# Designing a minibinder for a Lactobacillus sigma factor

The target is a Sigma-70 family RNA polymerase sigma factor from Lactobacillus.

Target sequence: MEINQQAFLQAWENQKLVRGALKYAHVRQDYTNYEDFLQEGIITYAHMLTQNQTLPREELDRNSFRKIIWRTTDLLRKEQHLCERERELTDLQIVEDNHNWDNYLALEAELPYLSDIEQKLFLKHLIEREPIQQLSRQIGVSRGQLQRIKSQLLNRLQEVLER

Starting minibinder: DKEIEELEELLPRLQVAYREEMAEVQRQGSMTLKQARFLARLKQRIEEVEREIAERRRAAAARQQ

In silico complex, binder last:
């Protein structure tokens, strides 16, 4: 699935449409996972904007609203099913679970003290799980050096989590 | 307030991460689903931090009256 950069920004600027669709699908703003549903809805809207550039905007927005409701309802069913089955697995996989962003939030106060390379390693490799070889090519730093920085960074971040 | 200063140091780090990933999207010519999720999380967090800074500044100003 590919999304146009301009469509992403347009969807973000019109997230009122997405929030309305979530409300229609019975996703309350006080849900713990509300932000996850909002983000998926915005992405759905951005994809609709990318794929339907020739439609009149009013028709596109109506179709997008319905699509977001459908996707949200489908995700709610899948989330409920996964939570019931995955609870045992989640207890065993805390570090590598789908909640890597929760790990980011626990550690974000450290960002101002990281070097540029350390921040990229933290966000792209540790949080977003990009392979270190791919990151090495993107930023022009050898894998060996990144692995040494990673080891030092992990020790520091583990200490922050333990307080 | 020390917490305001910490948030003000955090905000540009998030903004840099967002801008750099958008530059990568521009070079690619399209945005992958994984990138869209990452960018959405960053953008949401940036907006949250901006709101928190504003709230704390208002509270600090009210106490100095």
């Amino acid at each position: 699935m590919e999304i146009n950069q301009q469509a992403f920004l347009q969807a973000w600027e019109n997230q009122k449409l997405v929030r309305g669709a979530l409300k229609y699908a019975h996703v309350r703003q006080d849900y713990t996972n509300y932000e996850d549903f909002l983000q998926e809805g915005i992405i759905t809207y951005a994809h609709m904007l990318t794929q339907n550039q020739t439609l009149p905007r009013e028709e596109l927005d109506r179709n997008s609203f319905r699509k977001i409701i459908w996707r949200t309802t489908d995700l709610l069913r899948k989330e409920q099913h996964l939570c019931e089955r995955e609870r045992e697995l989640t207890d065993l996989q805390i570090v590598e679970d789908n909640h890597n962003w929760d790990n980011y939030l626990a550690l974000e106060a450290e960002l101002p003290y990281l070097s540029d390379i350390e921040q990229k390693l933290f966000l792209k490799h540790l949080i977003e799980r990009e392979p270190i070889q791919q990151l090495s090519r993107q930023i022009g730093v050898s894998r060996g050096q990144l692995q040494r920085i990673k080891s030092q960074l992990l020790n520091r971040l583990q200490e922050v989590l333990e307080r | 307030d020390k917490e305001i200063e910490e948030l003000e140091e955090l905000l540009p780090r998030l903004q840099v991460a967002y801008r750099e990933e958008m530059a990568e999207v521009q070079r690619q010519g399209s945005m992958t689903l994984k990138q869209a999720r990452f960018l959405a999380r960053l953008k949401q967090r940036i907006e949250e931090v901006e709101r928190e800074i504003a709230e704390r500044r208002r509270a600090a100003a009210a106490r100095q009256q």

All structures and outcomes here are computed rather than measured, and real binding may differ.

## The loop between the helices

Met31→Val made a much poorer predicted binder than the starting baseline. In the binder's loop, Met31 had rested against the target's Ile3 and Phe8 and formed a backbone hydrogen bond with Ile3. The mutant could not be placed reliably, perhaps because short, branched valine lacks methionine's reach.

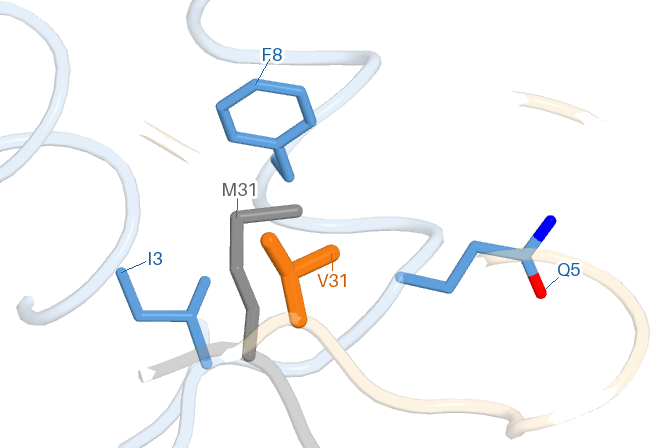
Met31→Val near the target's Ile3, Gln5 and Phe8, with the old side chain gray, the new one orange and target residues blue. Throughout, dashed lines are the polar contacts of just the one model drawn; a bond that most other predictions lack is treated as absent in the text.

With Leu14→Phe/Met31→Ser, predicted binding was far weaker, and the binder's position was uncertain. Leu14, in helix 1, had only grazed the target's Tyr104 and Leu111. Small, polar serine offers little cover for Ile3 and Phe8, though the added phenylalanine may also have mattered.

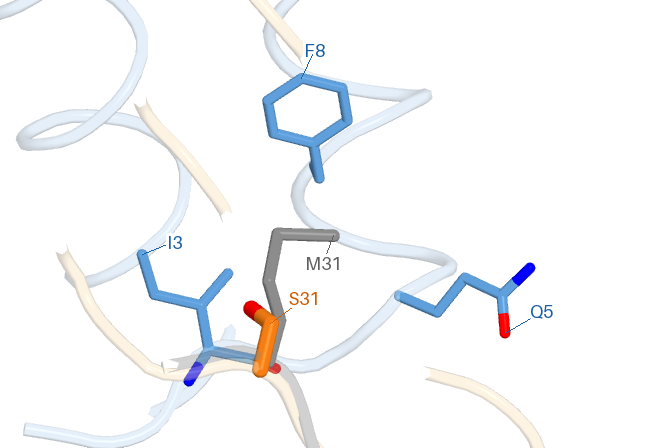
Met31→Ser, overlaid on the baseline pose, near the target's Ile3, Gln5 and Phe8.

## The faces of helices 1 and 2

Arg37→Trp/Arg45→Met was expected to reduce affinity sharply. These helix 2 arginines had formed salt bridges with the target's Glu40 and Glu108, respectively, and Arg37 also lay against Ile43. Neutral side chains cannot pair charges this way, which may explain why no dependable arrangement emerged.

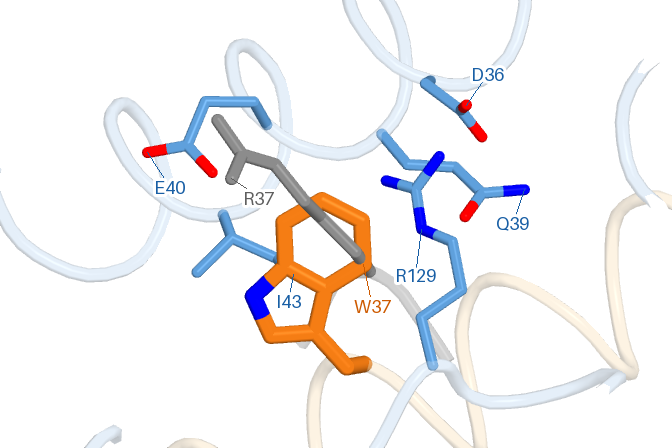
Arg37→Trp among the target's Asp36, Gln39, Glu40, Ile43 and Arg129.

Leu10→Phe/Leu39→Gln gave a far poorer predicted binder with no settled position. Leu10 in helix 1 had touched the target's Glu108 and Leu111, while Leu39 in helix 2 met Phe8. Extra bulk at the first site or a polar amide beside the aromatic ring could be responsible.

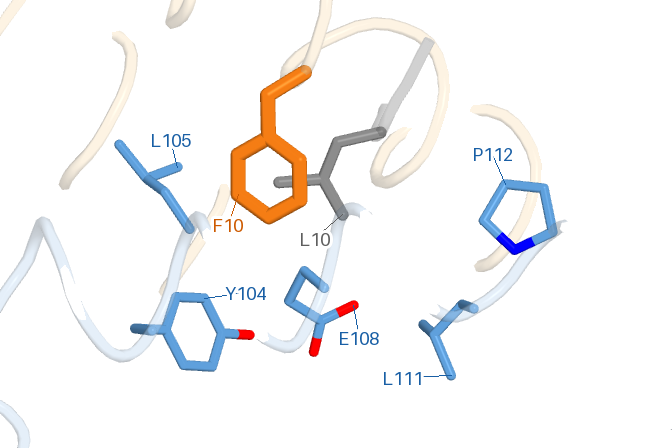
Leu10→Phe near the target's Tyr104, Glu108, Leu111 and Pro112.

Glu9→Tyr/Arg13→Trp left predicted binding about the same. In helix 1, Tyr9 lost glutamate's contact with the target's Pro112. Arg13 had hydrogen-bonded to Gln119 and the backbone of Leu111, Pro112 and Leu114, whereas Trp13 lay against Phe122 and Leu157. The binder shifted, also losing its Glu21 salt bridge to the target's Lys124. New hydrophobic contact may have offset the polar losses, or this region may have contributed little.

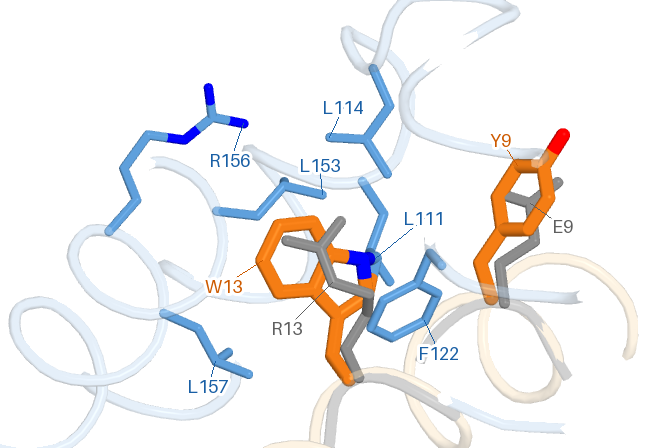
Glu9→Tyr/Arg13→Trp near the target's Leu111, Phe122 and Leu157, with the old binder overlaid on the new pose.

Predicted binding was much weaker for Ala36→Leu/Leu42→Trp, which could not be placed with confidence. In helix 2, Ala36 had sat against the target's Ile43, and Leu42 had brushed Trp101. Both replacements add volume, so crowding is plausible at either site.

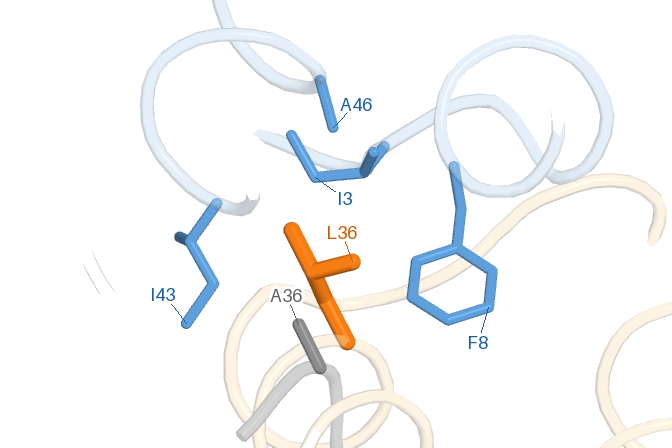
Ala36→Leu near the target's Ile3, Phe8, Ile43 and Ala46.

Phe38→Tyr/Glu48→Asp was a better predicted binder and became the baseline. In helix 2, Phe38 had touched the target's Glu128, but Tyr38 found no consistent partner. Asp48, though shorter than glutamate, remained near the like-charged target Glu35. The binder's Glu9 and Leu10 also lost their contacts. These changes do not explain the gain, and neither replacement can take sole credit.

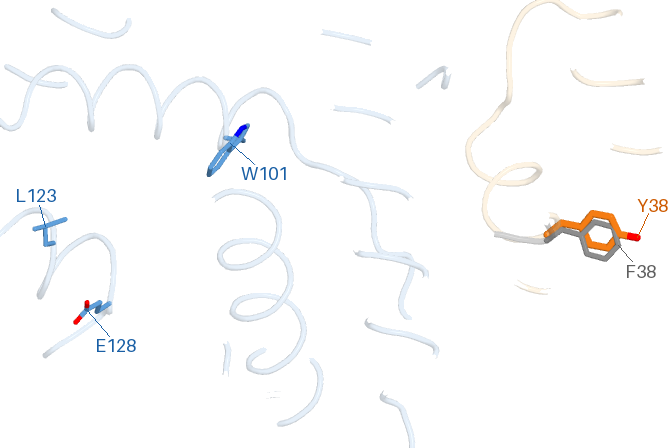
Phe38→Tyr near the target's Trp101, Leu123 and Glu128.

## Around the target's N-terminal region

Met22→Leu/Ser30→Ile was expected to reduce affinity greatly. Met22 in helix 1 had reached the target's Gln5 and Leu9, whereas leucine touched only Gln5. In the loop, Ile30 kept serine's contact with the target's Glu2. Lost reach or a branched residue constraining the loop might account for the drop.

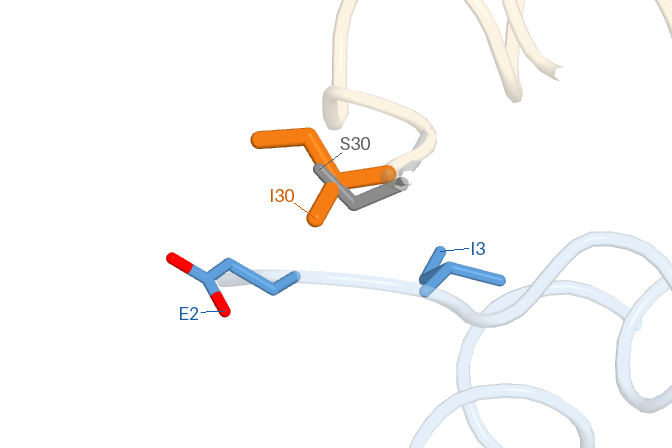
Ser30→Ile beside the target's Glu2 and Ile3.

Met22→Tyr/Thr32→Leu produced a much poorer predicted binder whose placement was unclear. Thr32, in the loop, had made only glancing contact with the target's Met1. Tyrosine's rigid ring may fit against Gln5 and Leu9 less well than flexible methionine, although Leu32 could share the blame.

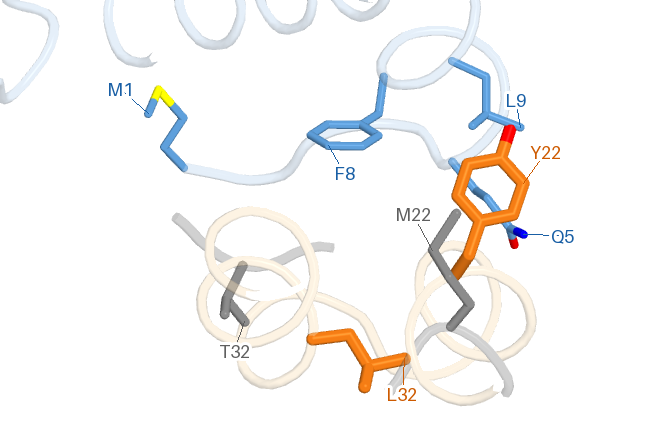
Met22→Tyr/Thr32→Leu, overlaid on the baseline pose, near the target's Met1, Gln5, Phe8 and Leu9.

For Lys43→Tyr, predicted binding was far weaker. Tyrosine touched the target's Trp12, as lysine had from helix 2, but the binder shifted. Its Gln44 gained contact with the target's Glu35, while its Glu47 lost both packing and a hydrogen bond with Trp12. Lysine's slender, charged side chain may suit this tryptophan while leaving room for Glu47.

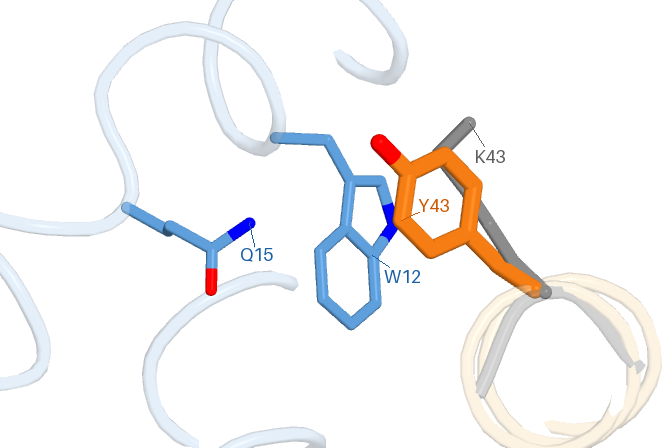
Lys43→Tyr near the target's Trp12 and Gln15, with the old binder overlaid on the new pose.

Ser30→Gly was expected to enhance affinity and joined Tyr38 and Asp48 in the baseline. Serine had rested against the target's Glu2, while glycine only skimmed Met1, Ile3 and Asn4. The gains came from its neighbors as the binder shifted: Gln28 and Thr32 settled against the target's Met1, and Met31 added a backbone hydrogen bond with Glu2. Glycine's backbone freedom probably let the loop fit the target's N-terminus more closely.

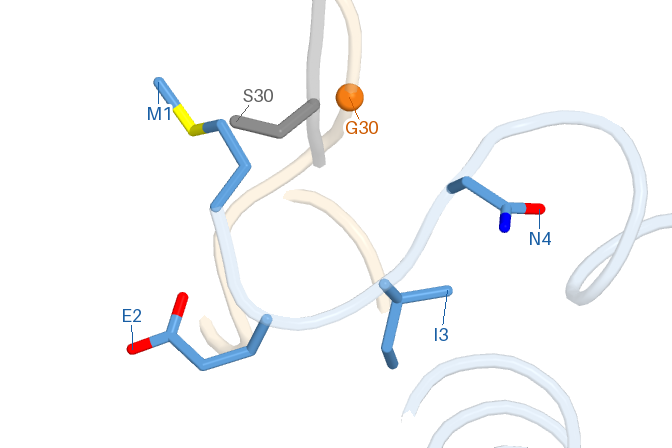
Ser30→Gly beside the target's Met1, Glu2, Ile3 and Asn4.

Met31→Phe was a far poorer predicted binder. Phenylalanine kept the backbone hydrogen bonds and the contacts with the target's Ile3 and Phe8, and even reached Asn4 and Gln5. However, the binder moved, and its Met22 lost the target's Leu9. With the valine result, this suggests that the site needs methionine's shape as well as its hydrophobicity.

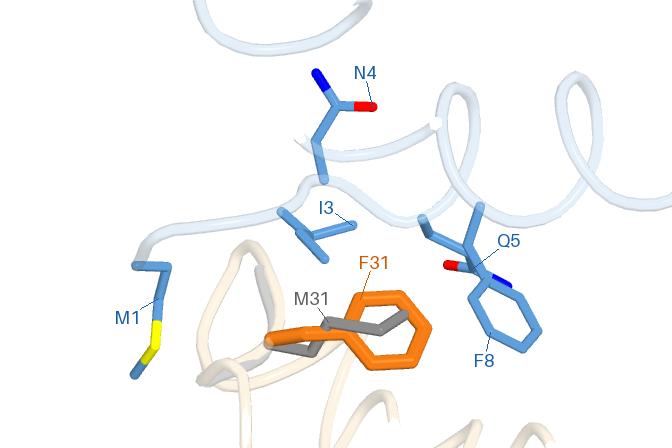
Met31→Phe near the target's Ile3, Asn4, Gln5 and Phe8, with the old binder overlaid on the new pose.

Gln28→Ala/Glu47→Asp weakened predicted binding. At the end of helix 1, alanine retained little of glutamine's contact with the target's Met1. Asp47 still hydrogen-bonded to the target's Trp12 but no longer lay against it, although the binder's Ala40 now did. Both shortened side chains gave up packing, so either could have contributed.

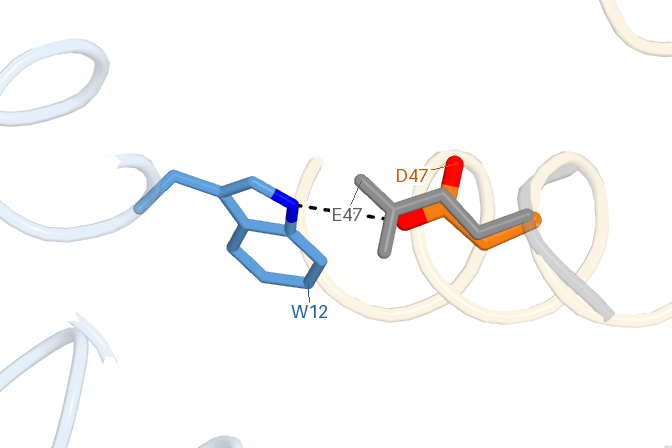
Glu47→Asp beside the target's Trp12, with the old binder overlaid on the new pose.

Met31→Lys/Lys43→His was expected to reduce affinity severely, and no reliable complex emerged. Lysine brought a charge to the position that had covered the target's hydrophobic Ile3 and Phe8, while histidine replaced the flexible chain beside Trp12 with a ring. Either could be disruptive, given the earlier single replacements at both sites.

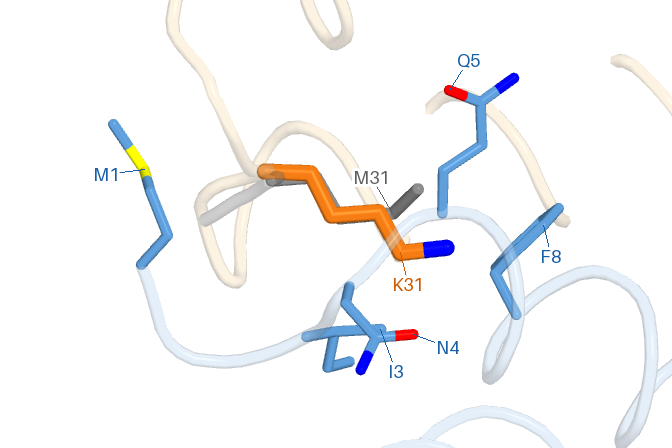
Met31→Lys, overlaid on the baseline pose, near the target's Ile3, Asn4, Gln5 and Phe8.

## Along the two helices

Glu6→Met left predicted affinity essentially unchanged, so the baseline stayed. Early in helix 1, Glu6 had lacked a regular partner. Methionine reached the target's Ala109, and the binder's Gln44 picked up the target's Glu35, but these additions were apparently too peripheral to help.

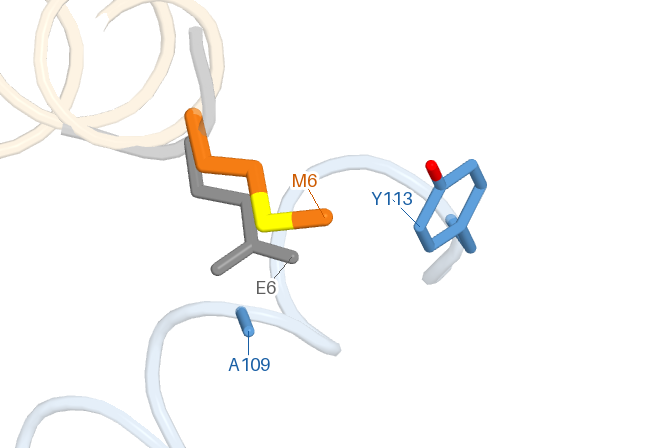
Glu6→Met near the target's Ala109 and Tyr113, with the old binder overlaid on the new pose.

Leu39→Asn/Glu47→Gln was a poorer predicted binder. In helix 2, Asn39 still touched the target's Phe8, though with a more polar side chain. Gln47 lay against Trp12 without glutamate's hydrogen bond, perhaps because an amide is a weaker acceptor. The binder's Val25 gained the target's Gln5, but Met22 lost Leu9 and Arg37 lost Ile43. Either replacement could have loosened the fit.

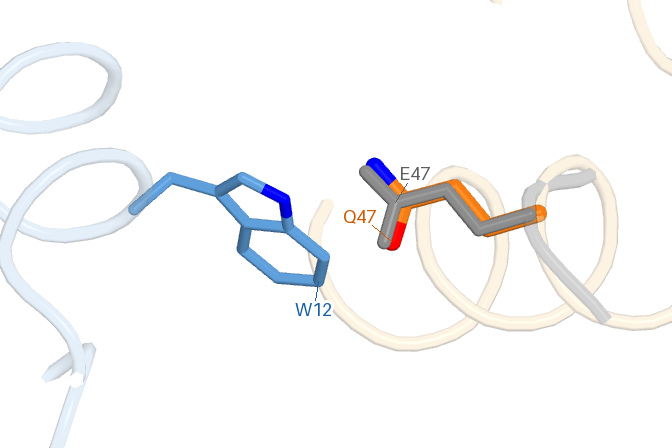
Glu47→Gln beside the target's Trp12.

## What this target wants from a binder

The best design carried Ser30→Gly/Phe38→Tyr/Glu48→Asp and was a much better predicted binder than the starting sequence.

Final minibinder: DKEIEELEELLPRLQVAYREEMAEVQRQGGMTLKQARYLARLKQRIEDVEREIAERRRAAAARQQ

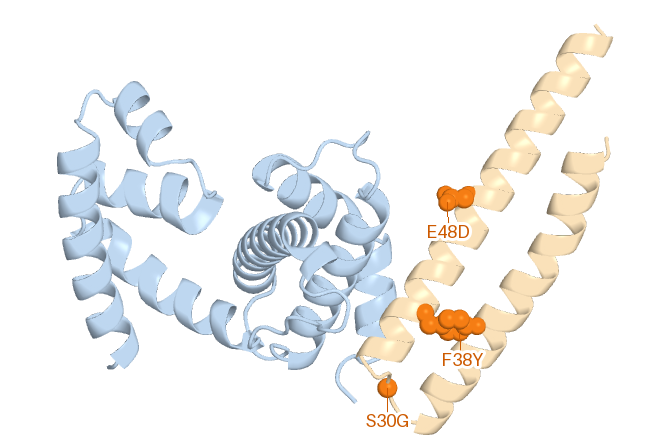
The final complex, with the target pale blue, the binder pale orange and side chains that differ from the start as orange spheres.

The predictions favor a binder that grips the target's N-terminal region. In the binder's loop, that means glycine at 30 and methionine at 31, whose side chain covers the target's Ile3 and Phe8 while its backbone pairs with Glu2 and Ile3. Alongside, the binder's Gln28 and Thr32 meet the target's Met1, Leu33 meets Glu2 and Ile3, and flexible Met22 spans Gln5 and Leu9.

On helix 2, the predictions favor small Ala36 against the target's Ile43, positive Arg37 beside Glu40, and nonpolar Leu39 and Ala40 against Phe8. The target's Trp12 is flanked by the binder's long, polar Lys43, Gln44 and Glu47, with glutamate supplying both packing and a hydrogen bond. Several of these preferences rest on paired replacements and remain tentative, and the benefit of Tyr38 with Asp48 is unexplained.

The clearest things to avoid, by these predictions, are branched or aromatic substitutes for Met31 and a bulky ring at 43. Extra hydrophobic contact early in helix 1 brought no expected gain.